The target is an IS3/IS911 family transposase from Cellulosilyticum, or possibly one domain of it.

Target sequence: MYNKYSEQMKEETAIYILESGKSITIASKELEINVNTACRWINKYKKKHGIISNENKPASSDEMQDKIKDLEKQLKARDREITHHKKQLENEQEKVEILKKSLLIFMEPHA

Starting antibody Fv, numbered sequentially along each chain: VH: QVQLQQPGSELVRPGASVKLSCKASGYSDGAFFAHWVKQRPGQGLEWIGNIFSFYTQINYNEKFKRKATLTVDTSSNTAYMELSSLTSEDSAVYFCTVAVFYYWGQGTSVTVSS VL: DVVMTQTPLSLPVSLGDQASISCRSSQSLSDSDGNASIHWYLQKPGQSPKLLIYKVSNRVSGVPDRFSGSGSGTDFTLKISRVEAEDLGVYFCSQIINFIATFGGGTKLEIK

A model of the two together, with the target as the first chain:
Amino acid sequence: MYNKYSEQMKEETAIYILESGKSITIASKELEINVNTACRWINKYKKKHGIISNENKPASSDEMQDKIKDLEKQLKARDREITHHKKQLENEQEKVEILKKSLLIFMEPHA
Amino acid sequence: QVQLQQPGSELVRPGASVKLSCKASGYSDGAFFAHWVKQRPGQGLEWIGNIFSFYTQINYNEKFKRKATLTVDTSSNTAYMELSSLTSEDSAVYFCTVAVFYYWGQGTSVTVSS
Amino acid sequence: DVVMTQTPLSLPVSLGDQASISCRSSQSLSDSDGNASIHWYLQKPGQSPKLLIYKVSNRVSGVPDRFSGSGSGTDFTLKISRVEAEDLGVYFCSQIINFIATFGGGTKLEIK
């Protein structure tokens, strides 16, 4: 009795996390469930229903090439974001230096 | 393992309501979740909404929020969708589906005719 | 409010051809790990949709390896390396963000 109810709860939770469209880390934290436990429940669900992750199947040559292309595209996009954020950070650091110099003028407000 | 049973067809009049059922077998008692999907003849799939009975959560596609009402009877493992104020635009096949769209019912063909 | 734009709407092929079907979303579907809740289906006439690819690239058990999925961000692709007669039908993609699902408009794979 407990095992049957407990297994259904685990399956429902796995489905809920999968249907959330959130990372397992975020979803499990919101549900107050240990992420490793949530991973086990999701993997059990996938096995039970014949859903197989790519990590368990040998990839075809075409799949590997497509995956490499996607990763290269992501790398280029992240490089552009890093460059943009570095420039933004430099600009904000310059603003902070200006404000520090200006603050010395106003260190004695209305005492 | 999981099977979803839906009635084959429903004939209804404009302005009426219809309540579609989706009975799951191969599940344990006590909890049920389902998605509902609309397909007009020769058209694509439209997601209507989902219901998670254990988490007491219902989510609707905004387009269907005033058209569809989702409920679940956990004692019979049956999901229901009620469609209100029926028009010819509601004539379609309505599927229930579970498990990240892996298990699908055969669909209920709803015909709204004057 | 995620819109899934699927192209082409009709894809005529000869048996043995490669087929490529695209889905583009109105917003990024990739999470911090590069995974997205986008799935691919085949629907044959008079039948319910059948799940082929789960979460971008994972083939469901029993799906031939001539089917492959790829993509990230807003652009996702389903490829069939050598089309067989049993592959004909209408292909759909779907996505899920915050429990809200959206389907693409469909691509009819048919004989030239």
């Amino acid at each position: 009795m407990y095992n049957k109810y407990s297994e259904q709860m685990k399956e429902e939770t796995a489905i809920y996390i999968l249907e959330s469209g959130k990372s397992i880390t975020i979803a499990s934290k919101e549900l107050e469930i240990n992420v490793n436990t949530a991973c086990r429940w999701i993997n059990k669900y996938k096995k039970k229903h014949g859903i197989i992750s790519n990590e368990n199947k040998p990839a075809s040559s075409d799949e590997m090439q497509d995956k490499i292309k996607d990763l290269e595209k992501q790398l280029k996009a992240r490089d552009r974001e890093i460059t943009h954020h570095k420039k933004q950070l430099e600009n904000e650091q310059e603003k902070v230096e200006i404000l520090k110099k200006s603050l010395l003028i106003f260190m004695e407000p209305h005492a | 393992q999981v099977q979803l049973q839906q009635p084959g067809s429903e004939l209804v009049r404009p302005g009426a309501s219809v309540k579609l059922s989706c009975k799951a077998s191969g599940y344990s008692d006590g909890a049920f979740f389902a998605h509902w999907v609309k397909q007009r003849p020769g058209q694509g799939l439209e997601w209507i909404g989902n219901i998670f009975s254990f988490y007491t959560q219902i989510n609707y596609n905004e387009k269907f929020k005033r058209k569809a009402t989702l409920t679940v009877d956990t004692s019979s493992n049956t999901a229901y969708m009620e469609l209100s104020s029926l028009t010819s635009e509601d004539s379609a096949v309505y599927f229930c589906t579970v498990a990240v769209f892996y298990y699908w019912g055969q669909g209920t063909s709803v015909t709204v005719s004057s | 409010d995620v819109v899934m734009t699927q192209t082409p709407l009709s894809l005529p092929v000869s048996l043995g051809d490669q087929a490529s079907i695209s889905c583009r979303s109105s917003q990024s579907l990739s999470d911090s790990d590069g995974n997205a809740s986008i799935h691919w289906y085949l629907q044959k006439p008079g039948q319910s949709p059948k799940l082929l690819i789960y979460k971008v690239s994972n083939r469901v058990s029993g799906v031939p390896d001539r089917f492959s999925g790829s993509g990230s961000g807003t652009d996702f692709t389903l490829k069939i390396s050598r089309v067989e007669a049993e592959d004909l039908g209408v292909y759909f993609c779907s996505q899920i963000i915050n429990f809200i699902a959206t389907f693409g408009g469909g691509t009819k794979l048919e004989i030239k």

All structures and outcomes described here are computational predictions, not measurements.

## Heavy-chain F32V and Y103K

What happens when heavy-chain F32V and Y103K replace aromatic side chains? The variant is predicted to bind about as well as the starting design, which remains the template for further substitutions. Position 32 only grazes target Glu12 either way. Lys103 loses the tyrosine's hydrogen bond and packing with target His49, but the pose shifts and heavy-chain Val2 settles against that histidine, perhaps compensating.

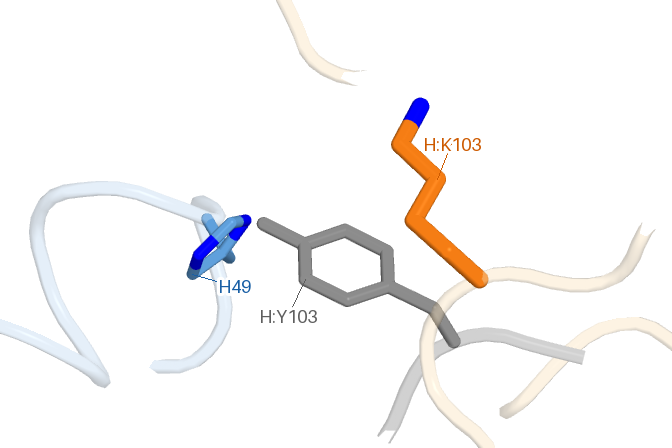
Heavy-chain Y103K beside target His49, with the old side chain gray, the new one orange and target residues blue. In every panel, a dashed line is a polar contact in that particular model; only those that persist from model to model count as bonds in the text.

## Light-chain N98E and F99E

How do light-chain N98E and F99E affect CDR-L3? Together they are predicted to destabilize the complex severely, and are dropped. In the template, both residues form backbone hydrogen bonds with target Ser20, and Phe99 packs against target Tyr16, Glu19 and Ser20. The variant has no reliable pose. Losing the ring while adding negative charge near Glu19 is a plausible cause, though the substitutions cannot be judged separately.

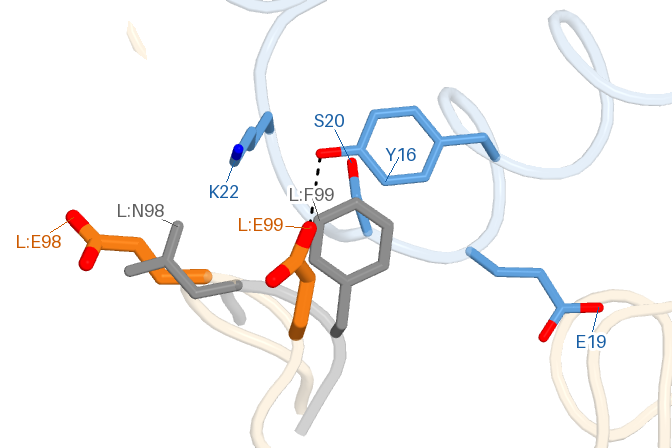
Light-chain N98E and F99E with target Tyr16, Glu19, Ser20 and Lys22.

## Light-chain F99Y

What does light-chain F99Y do? Predicted binding is essentially unchanged, so the template stays. Tyrosine covers the same target residues as phenylalanine and adds a hydrogen bond to the backbone of Tyr16, while its own backbone switches partners from target Ser20 to Glu19. Either ring appears to suit this surface.

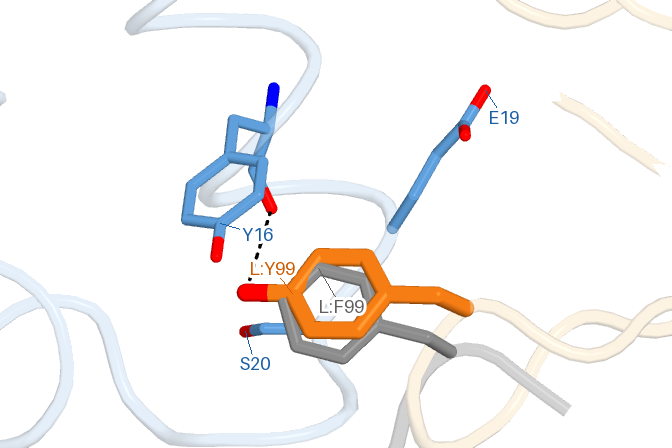
Light-chain F99Y with target Tyr16, Glu19 and Ser20.

## Heavy-chain D29G

What follows from removing a side chain with heavy-chain D29G? The predicted effect is neutral, and Asp29 is retained. Its backbone hydrogen bond to target Gln8 fades to a glancing contact with glycine. Heavy-chain Ser28 gains a hydrogen bond to target Lys48, while heavy-chain Ala99 loses its packing on Tyr45, so gains and losses may cancel.

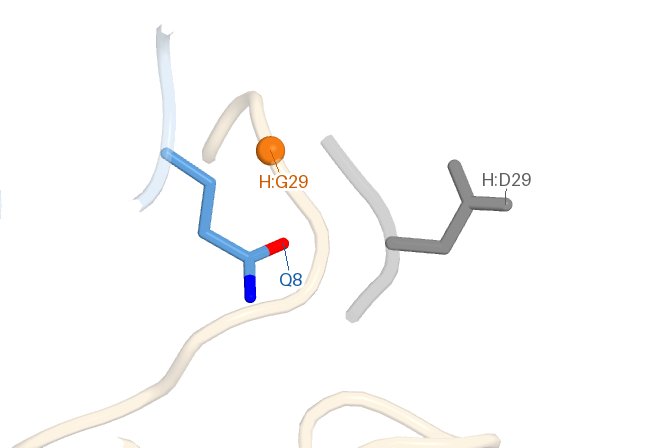
Heavy-chain D29G near target Gln8, with the old binder laid onto the new pose.

## Heavy-chain S28I and Y55V

How does the design fare with heavy-chain S28I and Y55V? This variant is predicted to bind worse and is set aside. Ser28, in CDR-H1, contacts target Gln8. Tyr55, in CDR-H2, hydrogen-bonds to target Thr13 and packs on Thr13, Tyr16 and Leu31. Valine lacks both its reach and its hydroxyl, which could explain the loss, but the new pose is uncertain and Ile28 may also contribute.

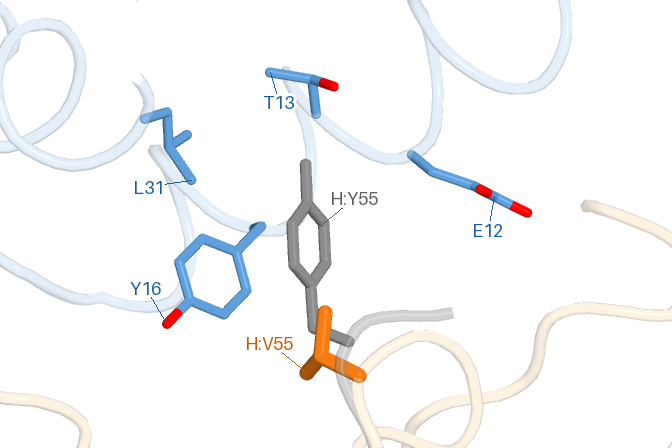
Heavy-chain Y55V with target Glu12, Thr13, Tyr16 and Leu31.

## Light-chain S57R

What does the positive charge of light-chain S57R do in CDR-L2? It leaves the predicted stability of the complex about the same, and is not kept. Neither serine nor arginine holds a steady contact with the target, so the charge apparently finds no partner.

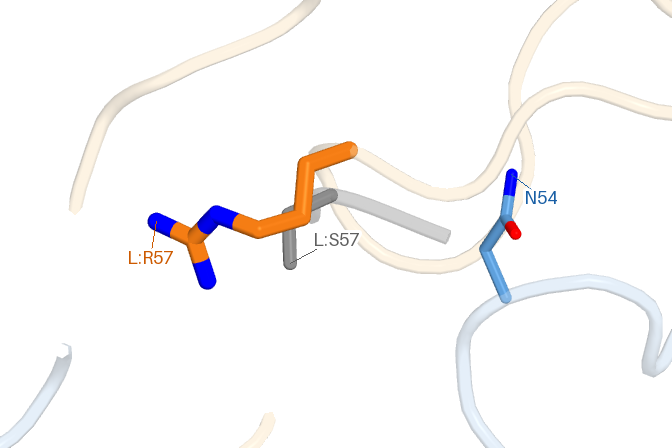
Light-chain S57R near target Asn54.

## Heavy-chain A31T and Y102L

What comes of pairing heavy-chain A31T with Y102L? The variant is predicted to bind much like the template, which stands. Thr31 packs on target Glu11, giving up alanine's contacts with Gln8 and Glu12. Leu102 loses tyrosine's hydrogen bond to the target His49 backbone but packs against both His49 and Ile51. Heavy-chain Ala99 also loses its packing on target Tyr45. The exchanges seem to balance.

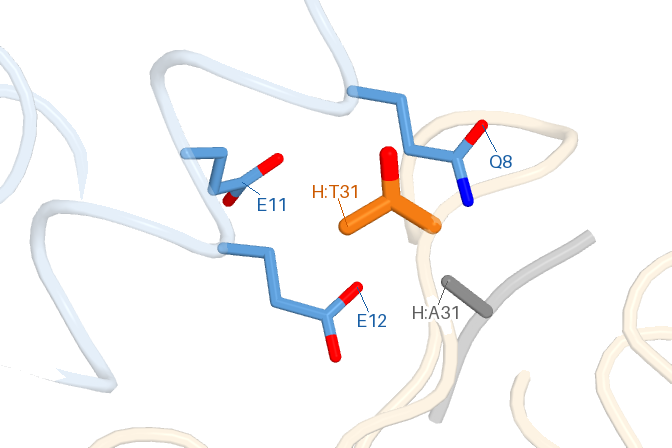
Heavy-chain A31T with target Gln8, Glu11 and Glu12.

## Heavy-chain Y27N

How does heavy-chain Y27N change things? Binding is predicted to stay level, and the template is unchanged. Tyr27 merely brushes target Glu11 and Ile15, and asparagine is just as loosely placed near Lys48 and His49. This CDR-H1 position looks peripheral.

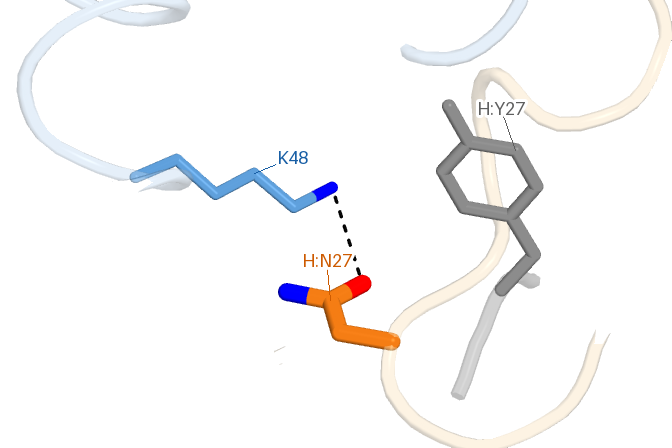
Heavy-chain Y27N near target Lys48, with the old binder laid onto the new pose.

## Heavy-chain Y27H and light-chain S32W

What about heavy-chain Y27H together with light-chain S32W? The pair neither stabilizes nor destabilizes the predicted complex appreciably, and neither is kept. His27 packs on target Lys48 and Trp32 on target Ser23, where the original residues made only marginal target contacts. Extra packing against these polar residues seems to add little.

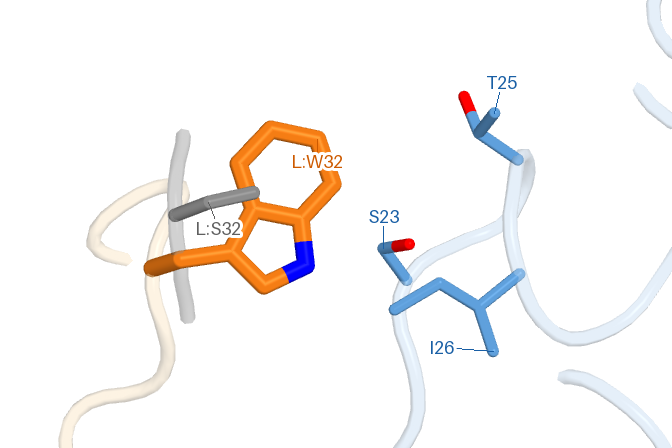
Light-chain S32W with target Ser23, Thr25 and Ile26.

## Light-chain N58L

What is the effect of light-chain N58L? Predicted binding hardly moves, so asparagine stays. Asn58, in CDR-L2, packs on Ser53 in a target loop, whereas leucine only skims Glu55. This polar stretch probably offers little to an aliphatic side chain.

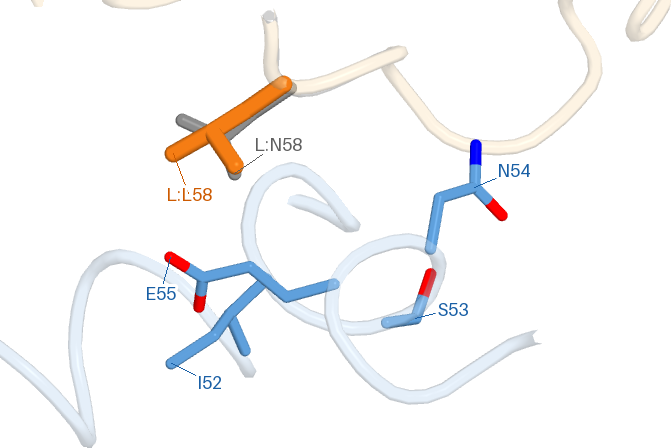
Light-chain N58L with target Ile52, Ser53, Asn54 and Glu55.

## Heavy-chain G30D and light-chain F99L

How do heavy-chain G30D and light-chain F99L behave together? They are predicted to destabilize the complex and are discarded. No dependable pose emerges. Leucine may cover target Tyr16, Glu19 and Ser20 less well than a flat ring, consistent with tyrosine being tolerated here. However, replacing Gly30, which barely reaches target Gln8, could also strain CDR-H1.

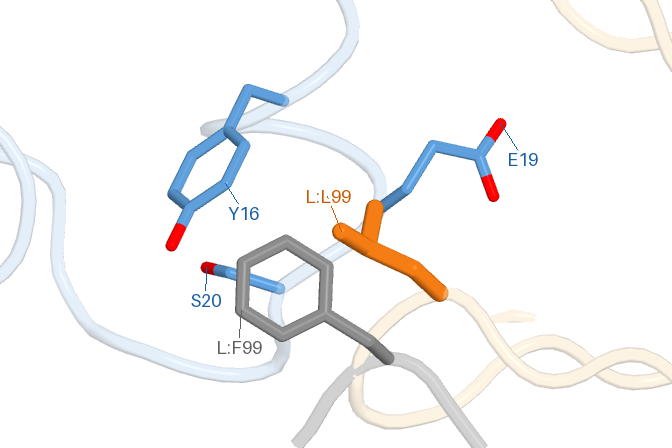
Light-chain F99L with target Tyr16, Glu19 and Ser20.

## Light-chain N58Y

What does a ring do in light-chain N58Y? The variant is predicted to bind better and becomes the template. Local contacts do not explain why: asparagine's packing on target Ser53 gives way to a faint touch on target Pro58. The benefit may be indirect, since heavy-chain Phe54 now packs on target Tyr5 and heavy-chain Tyr55 gains a backbone hydrogen bond to Glu12.

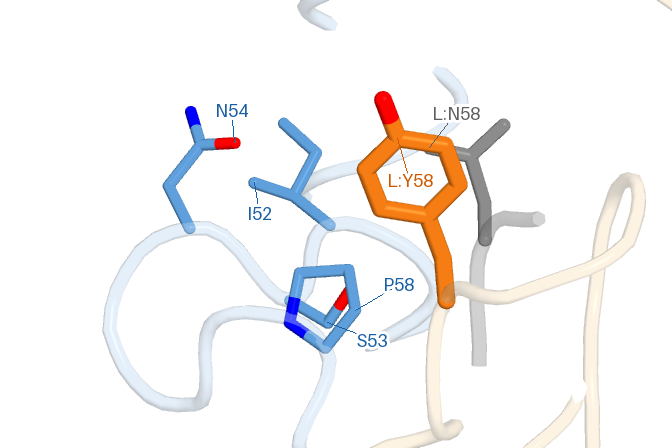
Light-chain N58Y with target Ile52, Ser53, Asn54 and Pro58.

## Heavy-chain A99V and Y102L

What happens in CDR-H3 with heavy-chain A99V and Y102L? They are predicted to stabilize the complex, and both join the template. Valine extends alanine's packing on target Tyr45 to His49 and Ile51, and its backbone hydrogen bond moves from Tyr45 to Glu19. Leu102 gives up tyrosine's bond to the His49 backbone and packs on His49 and Ile51. Branched hydrophobic side chains plausibly fit this patch well.

The pose also shifts: light-chain Asp31 and Asp33 engage target Ser23 and Thr25, while heavy-chain His35 and Phe52 lose packing on Glu19. Y102L appeared earlier in a neutral pair, but neither substitution is tested alone, so the credit stays with the combination.

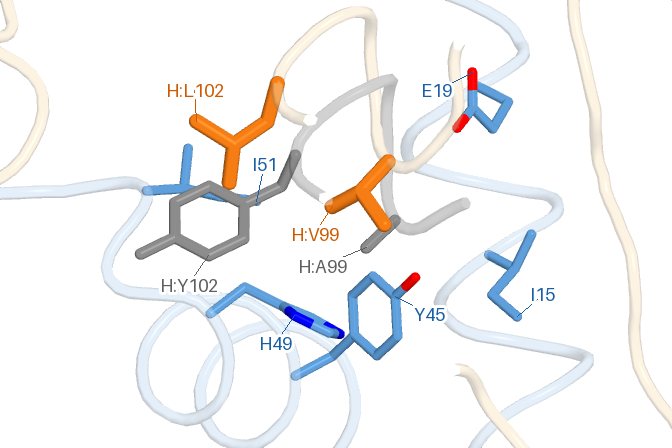
Heavy-chain A99V and Y102L with target Ile15, Glu19, Tyr45, His49 and Ile51.

## Heavy-chain F54P

How does CDR-H2 respond to heavy-chain F54P? This variant is predicted to bind better, and proline is carried forward. Phe54 packs on target Glu12 in the template, but proline scarcely reaches it. The gains are distant: light-chain Asn35 packs on target Glu55 and hydrogen-bonds to its backbone, and light-chain Tyr54 packs on Ser53. A smaller, stiffer residue may let the antibody sit differently.

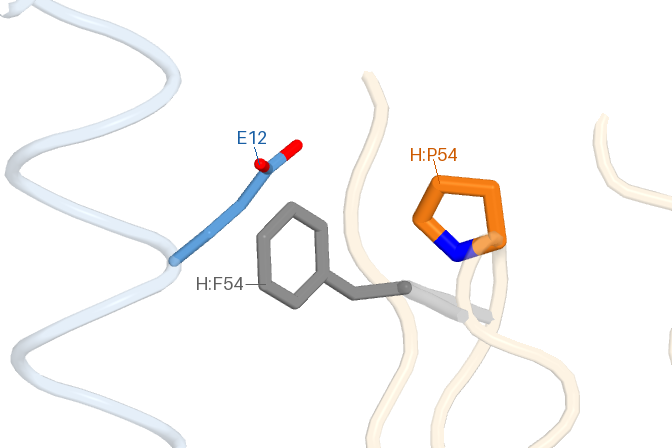
Heavy-chain F54P near target Glu12, with the old binder laid onto the new pose.

## Heavy-chain V100L and light-chain I96N

What do heavy-chain V100L and light-chain I96N contribute? The variant is predicted to bind about equally well, so neither is adopted. Leu100 keeps valine's packing on target Leu18 and backbone hydrogen bond to Glu19, and adds packing on Glu19. Asn96 trades isoleucine's contact with target Gly21 for a hydrogen bond to the Glu19 backbone. Light-chain Tyr58 loses its packing on target Asn54, possibly offsetting the gains.

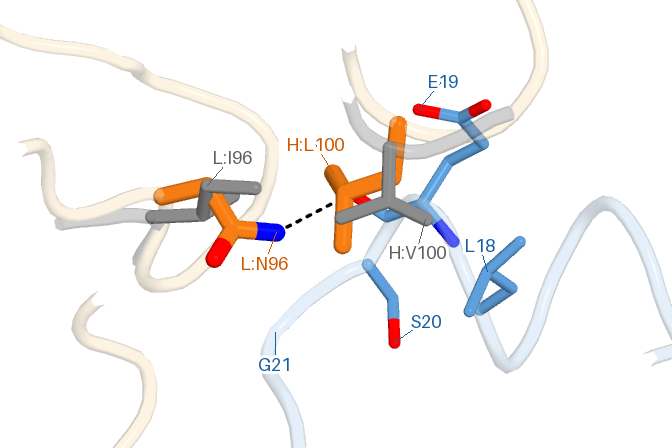
Heavy-chain V100L and light-chain I96N with target Leu18, Glu19, Ser20 and Gly21.

## The resulting design

The best design carries light-chain N58Y and heavy-chain F54P, A99V and Y102L. It is predicted to bind far better than the starting antibody, with a confidently modelled interface.

Final sequence: VH: QVQLQQPGSELVRPGASVKLSCKASGYSDGAFFAHWVKQRPGQGLEWIGNIFSPYTQINYNEKFKRKATLTVDTSSNTAYMELSSLTSEDSAVYFCTVVVFLYWGQGTSVTVSS VL: DVVMTQTPLSLPVSLGDQASISCRSSQSLSDSDGNASIHWYLQKPGQSPKLLIYKVSYRVSGVPDRFSGSGSGTDFTLKISRVEAEDLGVYFCSQIINFIATFGGGTKLEIK

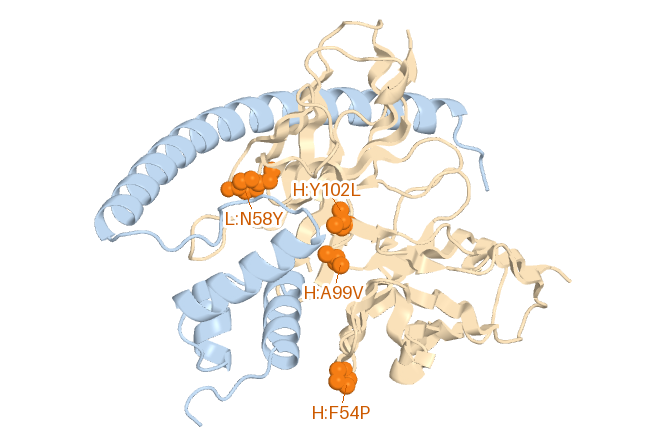
The whole final complex, with the target pale blue, the binder pale orange and side chains that differ from the start as orange spheres.

## What this target wants

The predictions favor a firm hold on the target helix running from Glu11 to Ser20. Heavy-chain Phe33, Phe52 and Tyr55 and light-chain Phe99 lay aromatic rings along it, while heavy-chain His35 and the backbones of Val99 and Val100 hydrogen-bond to Glu19. Beside target Tyr45, His49 and Ile51, they favor branched hydrophobic residues at heavy-chain 99 and 102.

Polar groups serve the surrounding surface. Light-chain Ser32 and Asp33 hydrogen-bond to target Ser23 and Thr25, and light-chain Lys55 forms a salt bridge with Glu55. Tyrosine is favored at light-chain 58, where it ultimately engages target Ser53 and Asn54, as is proline at heavy-chain 54, though both may act indirectly.

The predictions argue against glutamates at light-chain 98 and 99 together. They also suggest caution about removing the rings at light-chain 99 or heavy-chain 55, although those losses all come from paired substitutions. Changes at peripheral positions such as heavy-chain 27 and light-chain 57 offer little predicted benefit.